# A nanobody against a Burkholderia carboxypeptidase regulator

## The starting interface

The starting design is a 112-residue nanobody (VHH) set against a Burkholderia carboxypeptidase regulator, possibly just one domain of it. Every structure here is a model, and every gain, loss or neutral effect is a computational estimate rather than a measurement.

Target: MRQQAISRYLAAAALTFGIAGAAFAQSGLPDVQRQGNVSFVSGGVGQDESSAFQRNERRWPLALRFTGAGGEFLADVRVSVRDARGREVLAADARGPYMLVRLAPGRYTIRAAYNGNEQTRTVAVPAKGGAKVAFSWRMQ

Starting nanobody: EVQLVESGGGLVQAGGSLRLSCVASGIITDNNMMAWYRQPPGNERDWVATIVGGDTYYADSVKGRFTVSRDNAKNTLYLQMNSLEPEDTATYYCWDVFDDIWGQGTLVTVSS

A model of the two together, with the target as the first chain:
Amino acid sequence: MRQQAISRYLAAAALTFGIAGAAFAQSGLPDVQRQGNVSFVSGGVGQDESSAFQRNERRWPLALRFTGAGGEFLADVRVSVRDARGREVLAADARGPYMLVRLAPGRYTIRAAYNGNEQTRTVAVPAKGGAKVAFSWRMQ
Amino acid sequence: EVQLVESGGGLVQAGGSLRLSCVASGIITDNNMMAWYRQPPGNERDWVATIVGGDTYYADSVKGRFTVSRDNAKNTLYLQMNSLEPEDTATYYCWDVFDDIWGQGTLVTVSS
Repeated sequence: MRQQAISRYLAAAALTFGIAGAAFAQSGLPDVQRQGNVSFVSGGVGQDESSAFQRNERRWPLALRFTGAGGEFLADVRVSVRDARGREVLAADARGPYMLVRLAPGRYTIRAAYNGNEQTRTVAVPAKGGAKVAFSWRMQ
Repeated sequence: EVQLVESGGGLVQAGGSLRLSCVASGIITDNNMMAWYRQPPGNERDWVATIVGGDTYYADSVKGRFTVSRDNAKNTLYLQMNSLEPEDTATYYCWDVFDDIWGQGTLVTVSS
């Protein structure tokens, strides 16, 4: 029963460790990963994580969504993003129906493959961000 | 906030046709996933059709009879329903998958 440390050190420690708590609550997303100059995060399996992705989509330059044609959540979509010169700037497997990507403004070609069925989309990512692209597959 | 408004439902005889419309208050593009669902009386909501990226998908029960399309310039999603059957009687809903927004629904009744 050592509550006395909380009074002063909680002021300093609570400020210090409250900052850590505030930073944790800021996104609610899985850990962001990097490939070169591109950052990305994928997930959204489960209601809490799905909600976190939905709240954060507008804060990212590019948001990808992967579902079956009836809205079924998909995972293990293989994603390739290529810039306007054809250079691959991201290659990753989606861990759930959501993937958020931070990359420079420009035009991109996105290839997404689920169970060997590949789809290709082009998208313009504006300087303000907020581009959204949905991919869907027929479920057998 | 984006809103979806369905219209075009009504009473039609079996074998007839109807065209449903869903007008979105916000901008839609080919990169949006839009869908039609229906809820028959006393039953759960069933998937009907989806359009995304120029691709269309249909439930087996409507394939060959229904066609989903959209006009991005008018922010409008369509469902053309041909060869209607009494089993097609339902409230039809439009869904914006990205924003998880549903319309209010439009009732289709197919009489024998």

Numbering runs sequentially along each chain, without an antibody scheme.

The nanobody lies across the target's strands around R65 and A134 and the neighbouring A69–G71 loop. From CDR1, N31 pairs backbone to backbone with target A134, while M33 rests on T67, A69 and S136. From CDR2, Y57 covers target A69, S136 and R138. CDR3 lays F98 across both strands and hydrogen-bonds to target R65 through its main chain. The binder's Y37, W47, T50 and W95 meet the loop.

Each candidate introduces substitutions into the running best and is compared with it.

## CDR2 and the target's strands

The first candidate combines V52W in CDR2 with F98D in CDR3 and ranks far lower. V52 ordinarily sits against target A134, and F98 covers a patch that includes R65, K132, V133 and A134. The variant cannot be placed reliably. Tryptophan may crowd the first site and aspartate may leave the second bare, but the effects cannot be separated.

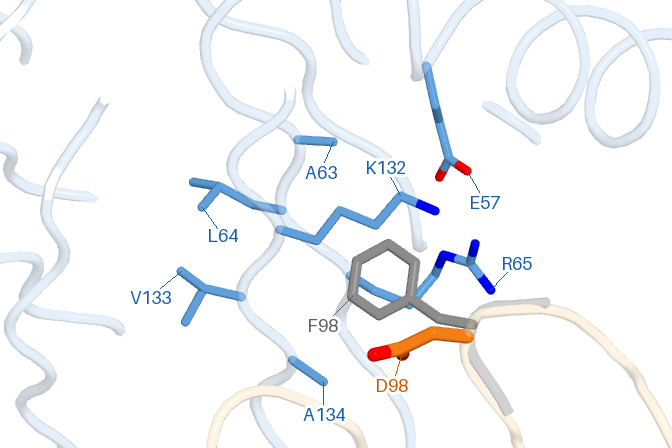
F98D is laid onto the earlier pose near target R65, K132, V133 and A134, with the old side chain gray, the new one orange and target residues blue. Only one of the repeated predictions is pictured each time, with dashes for its possible hydrogen bonds; the description keeps to bonds found in a majority of the models.

D55N, in CDR2, ranks higher and becomes the running best. Aspartate and asparagine alike only graze target Q119, so local contacts explain little. Elsewhere, the binder's N31 gains hydrogen bonds to target R121 and the backbone of T122. Removing the charge may let the binder settle slightly differently.

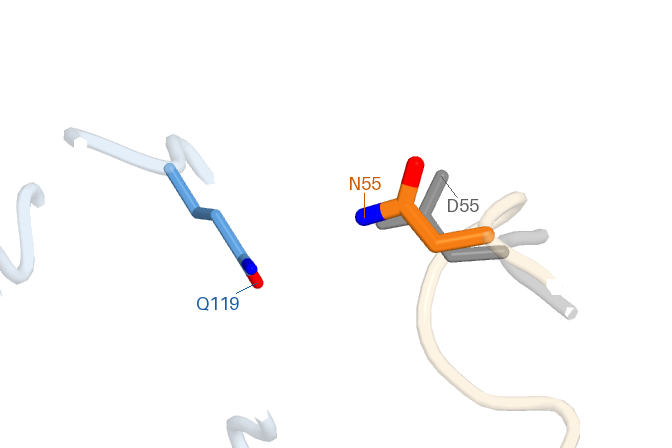
D55N is shown beside target Q119.

N55T, at the same position, is predicted to strengthen binding and is carried forward. Threonine makes no persistent contact with the target, and the binder's F98 loses its packing on target A63. The contacts do not account for the gain, though both results fit a preference for a small, uncharged residue here.

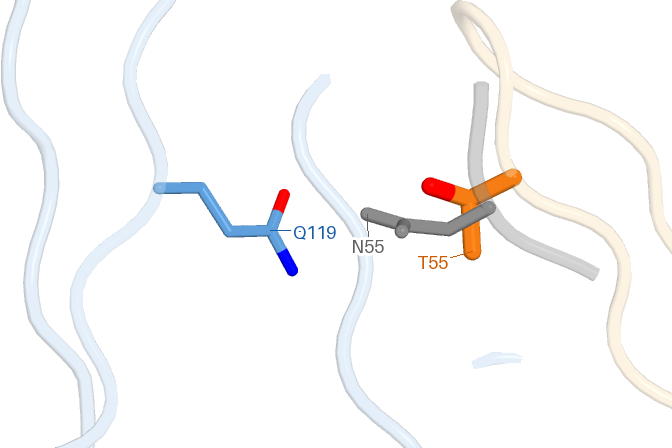
N55T is shown with target Q119.

## CDR1 and the flanks of the site

Pairing D30Y in CDR1 with D100H in CDR3 gives a candidate that ranks far lower. D30 only brushes target R121, and tyrosine finds no lasting partner. H100 does more than the aspartate it replaces, packing on target Q54 and hydrogen-bonding to Q54 and R65. However, the binder loses the N31 bond to R121, M33 packing on A69 and W47 packing on R138. New contacts at the edge apparently fail to make up for losses elsewhere.

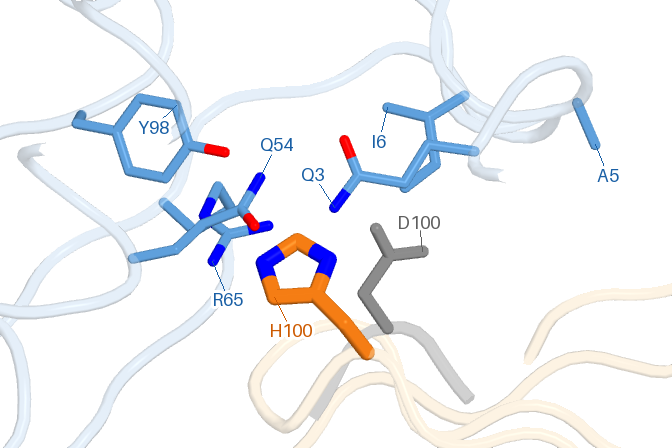
D100H is shown among target Q3, A5, I6, Q54 and R65.

Y57N with Y58N, both in CDR2, is predicted to weaken binding greatly. In the running best, Y57 packs against target A69, S136, W137 and R138 and hydrogen-bonds to Q119 and the S136 backbone, while the main chain of Y58 bonds to R138. With the asparagines, no convincing arrangement emerges. Lost aromatic surface is a plausible cause, though neither substitution is isolated.

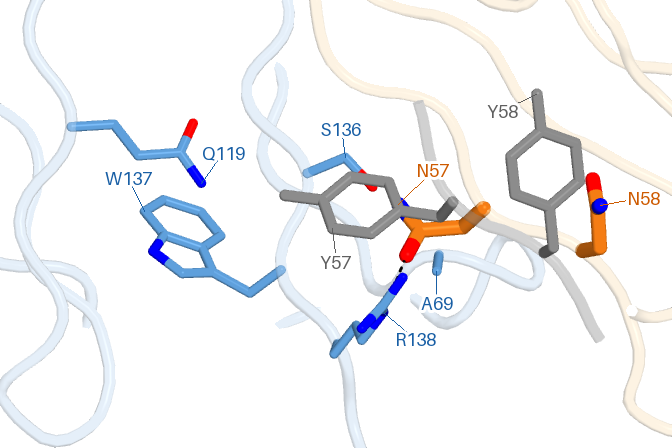
Y57N and Y58N are shown with target A69, Q119 and S136–R138.

The next candidate, N31R plus Y57H, also ranks far lower, and its position on the target is uncertain. N31 normally hydrogen-bonds to target R121, packs on V133 and pairs with the A134 backbone. Arginine would bring a long, positive side chain close to R121, while histidine offers a smaller, more polar ring to the surface around S136. Either could be responsible.

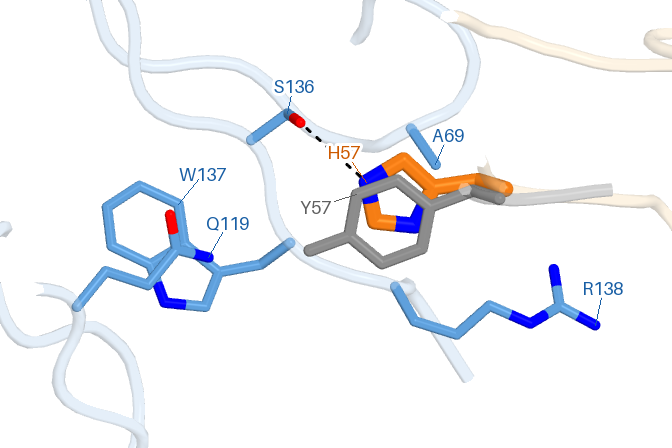
Y57H is shown with target A69, Q119 and S136–R138.

N31F alone ranks lower. The pose moves, and F31 trades the hydrogen bonds to target R121 and A134 for the patch around R65, K132, V133 and A134 that F98 had occupied. The binder's F98 now bonds through its backbone to target Q54, while M33 leaves S136 and V52 leaves A134. The new ring finds plenty to pack against, but seemingly at the cost of the original alignment.

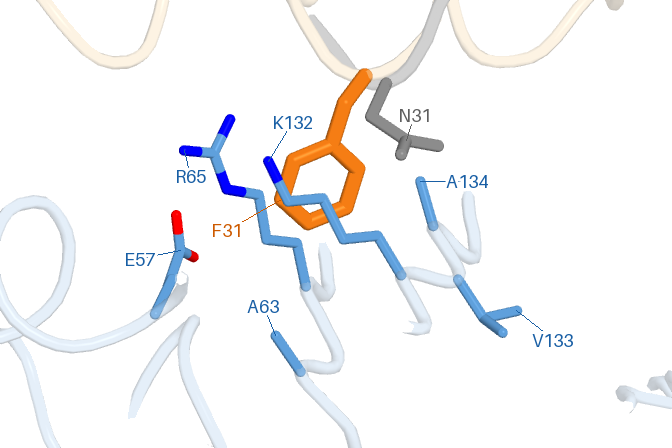
N31F is shown near target R65 and K132–A134, with the old binder laid onto the new pose.

## The binder's contacts around target A134

V52I and V97I, in CDR2 and CDR3, together rank far lower. I52 keeps target A134 and reaches R121; I97 keeps its backbone bond to R65 and packs on R65, T67 and A134. Meanwhile, the binder's W47 loses target R138, W95 loses G71, and Y57 loses its bond to Q119. Each isoleucine adds only one carbon, which suggests little spare room at one or both sites.

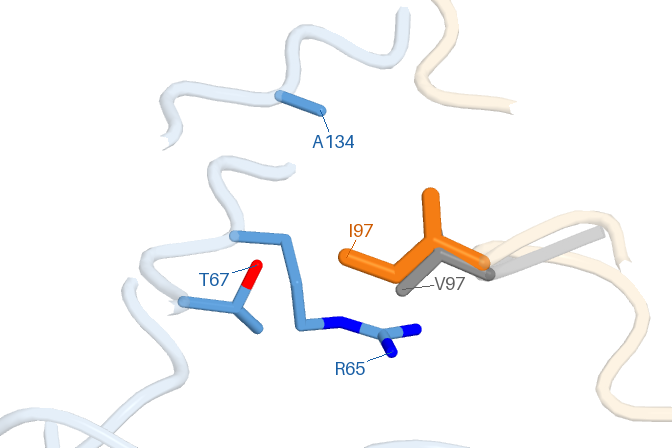
V97I is shown against target R65, T67 and A134.

N31D is predicted to weaken binding. Aspartate might seem a natural partner for target R121, yet the binder shifts and D31 merely skims R65 and K132. The asparagine's contacts with R121, V133 and A134 disappear, as does the bond from the binder's W47 to the A69 backbone. Since the two side chains are nearly the same size, the neutral amide, which both donates and accepts hydrogen bonds, probably matters.

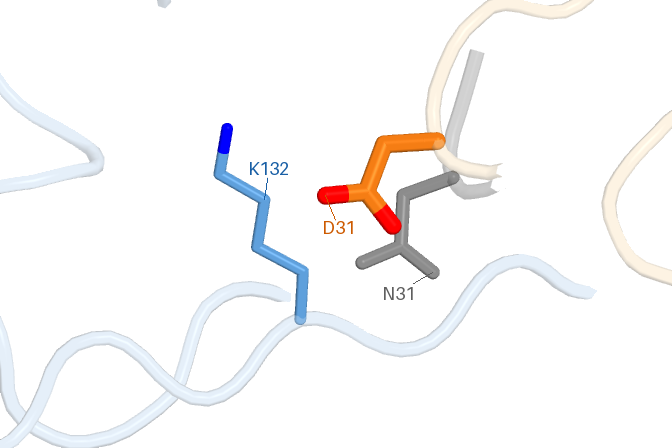
N31D is shown near target K132, with the old binder laid onto the new pose.

Combining N31M with Y58W ranks far lower and leaves no dependable model of the complex. Methionine cannot reproduce the amide's hydrogen bonding near target R121, and tryptophan adds bulk where the binder's backbone meets R138. The result fits a preference for asparagine at 31, but Y58W may contribute too.

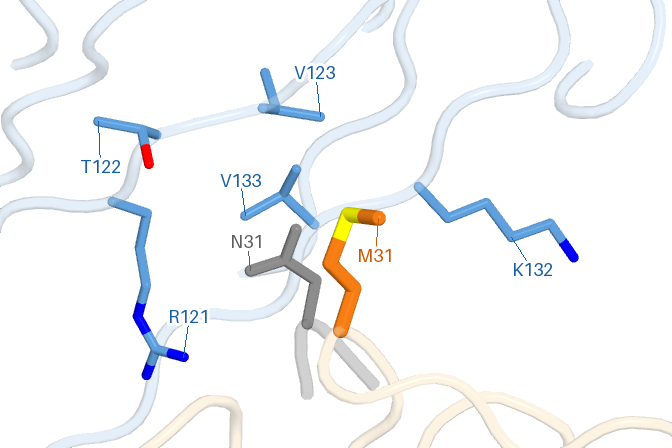
N31M is shown with target R121–V123, K132 and V133.

## The target's loop and the binder's CDR3

T50S in CDR2 with D100P in CDR3 ranks higher, and both substitutions enter the running best. Serine preserves the threonine's hydrogen bond to the backbone of target A69, and proline, like the aspartate, has only glancing contact with Q54. Target R138 loses its packing with the binder's W47 and its salt bridge with D60, so the contacts offer no clear explanation. Proline may stiffen CDR3, or serine may fit more easily, but neither can be credited alone.

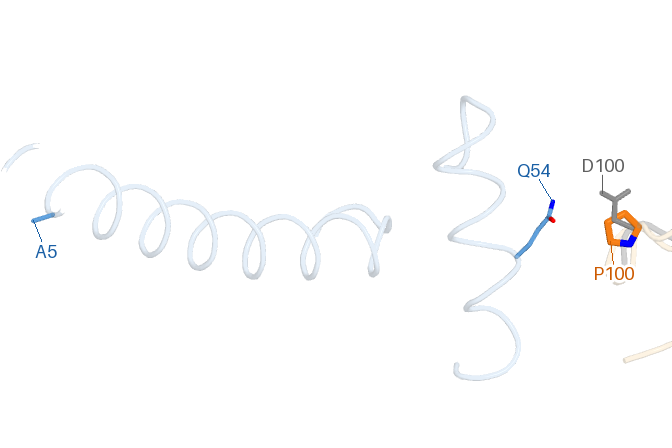
D100P is shown with target A5 and Q54.

With F98Y, the design ranks lower. Tyrosine still packs on target R65, K132 and A134 and adds hydrogen bonds to the backbone of V133 and A134, but it no longer packs on V133. The binder's D60 also regains its salt bridge to R138. Those polar gains evidently fall short, perhaps because the hydroxyl displaces the ring from a better nonpolar fit.

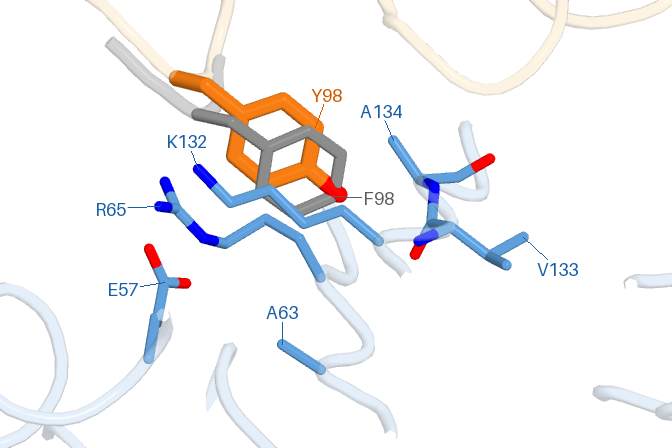
F98Y is shown with target E57, A63, R65 and K132–A134.

F98L is predicted to weaken binding sharply. Leucine likewise keeps target R65, K132 and A134 while giving up V133. It gains a backbone bond to K132, and the binder's D99 forms a salt bridge there, but N31 loses its bond to R121. Hydrophobicity alone seems insufficient: this patch appears to suit the flat, unsubstituted ring of phenylalanine.

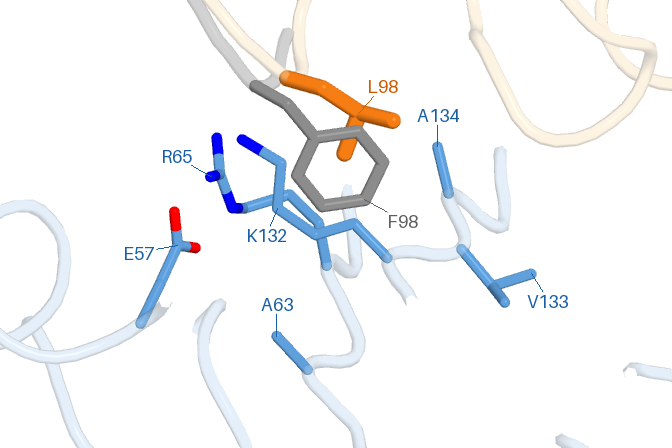
F98L is shown with target E57, A63, R65 and K132–A134.

## Beside target S136 and R65

Y57F ranks about level with the running best, which keeps its tyrosine. Phenylalanine retains the packing on target A69, S136, W137 and R138 and gives up the hydrogen bond to the S136 backbone. The ring therefore seems to do most of the work here, with the hydroxyl dispensable.

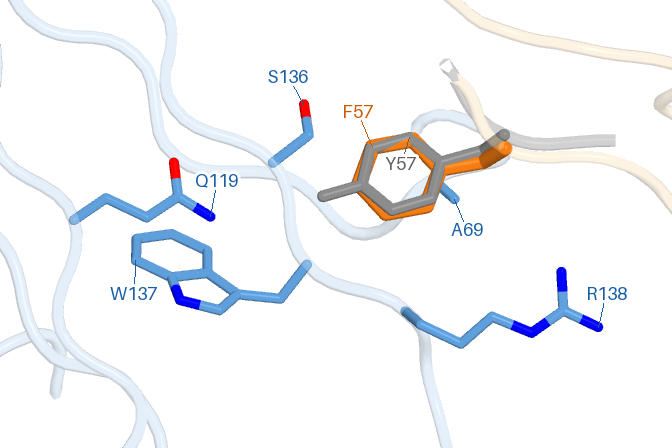
Y57F is shown with target A69, Q119 and S136–R138.

V97D ranks far lower. The backbone bond to target R65 survives, but the valine's packing on R65 is lost, and aspartate forms no salt bridge in its place. A restored bridge between the binder's D60 and target R138 does not compensate. The likely cost is putting a poorly paired charge where a compact nonpolar side chain fits.

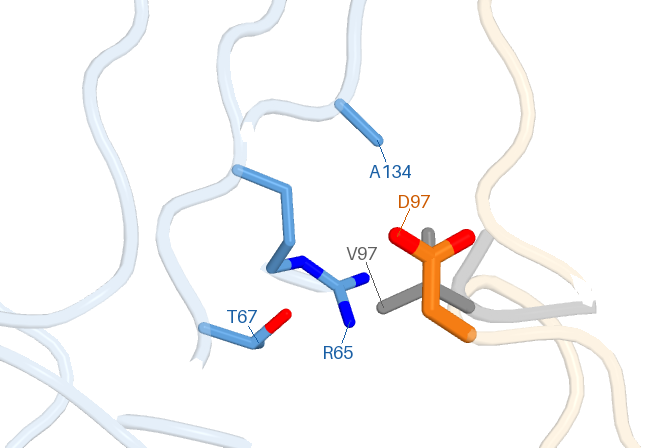
V97D is shown with target R65, T67 and A134.

## What the target wants

The best design overall carries T50S, D55T and D100P. It ranks far higher than the start, and its interface is predicted with confidence.

Final nanobody: EVQLVESGGGLVQAGGSLRLSCVASGIITDNNMMAWYRQPPGNERDWVASIVGGTTYYADSVKGRFTVSRDNAKNTLYLQMNSLEPEDTATYYCWDVFDPIWGQGTLVTVSS

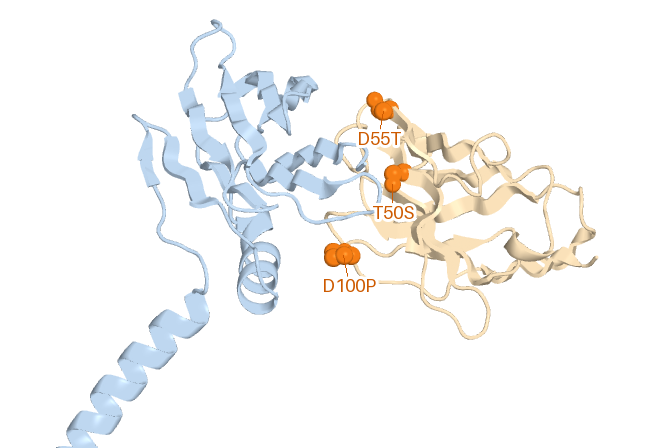
The final complex is shown with the target pale blue, the binder pale orange and the side chains that differ from the start as orange spheres.

The predictions favor keeping the central contacts and adjusting their surroundings. On the binder, position 31 suits asparagine, with its amide near target R121 and its backbone paired with A134. Position 98 suits phenylalanine across target R65 and K132–A134, and position 57 takes tyrosine or phenylalanine over A69 and S136–R138. Valine remains the preferred choice at 97 and 52, although 52 is only varied in combination. The binder's M33, Y37, W47 and W95 hold the target's A69–G71 loop, but their alternatives are untested.

Around this core, the models favor a small, uncharged residue at binder position 55, best of all threonine among those tried, and serine at 50 together with proline at 100. They disfavor a ring or an acid at 31, an acid at 97, tyrosine or leucine at 98, and enlarging both valines at once. An extra hydrogen bond or salt bridge is not enough to improve predicted binding when the central fit suffers.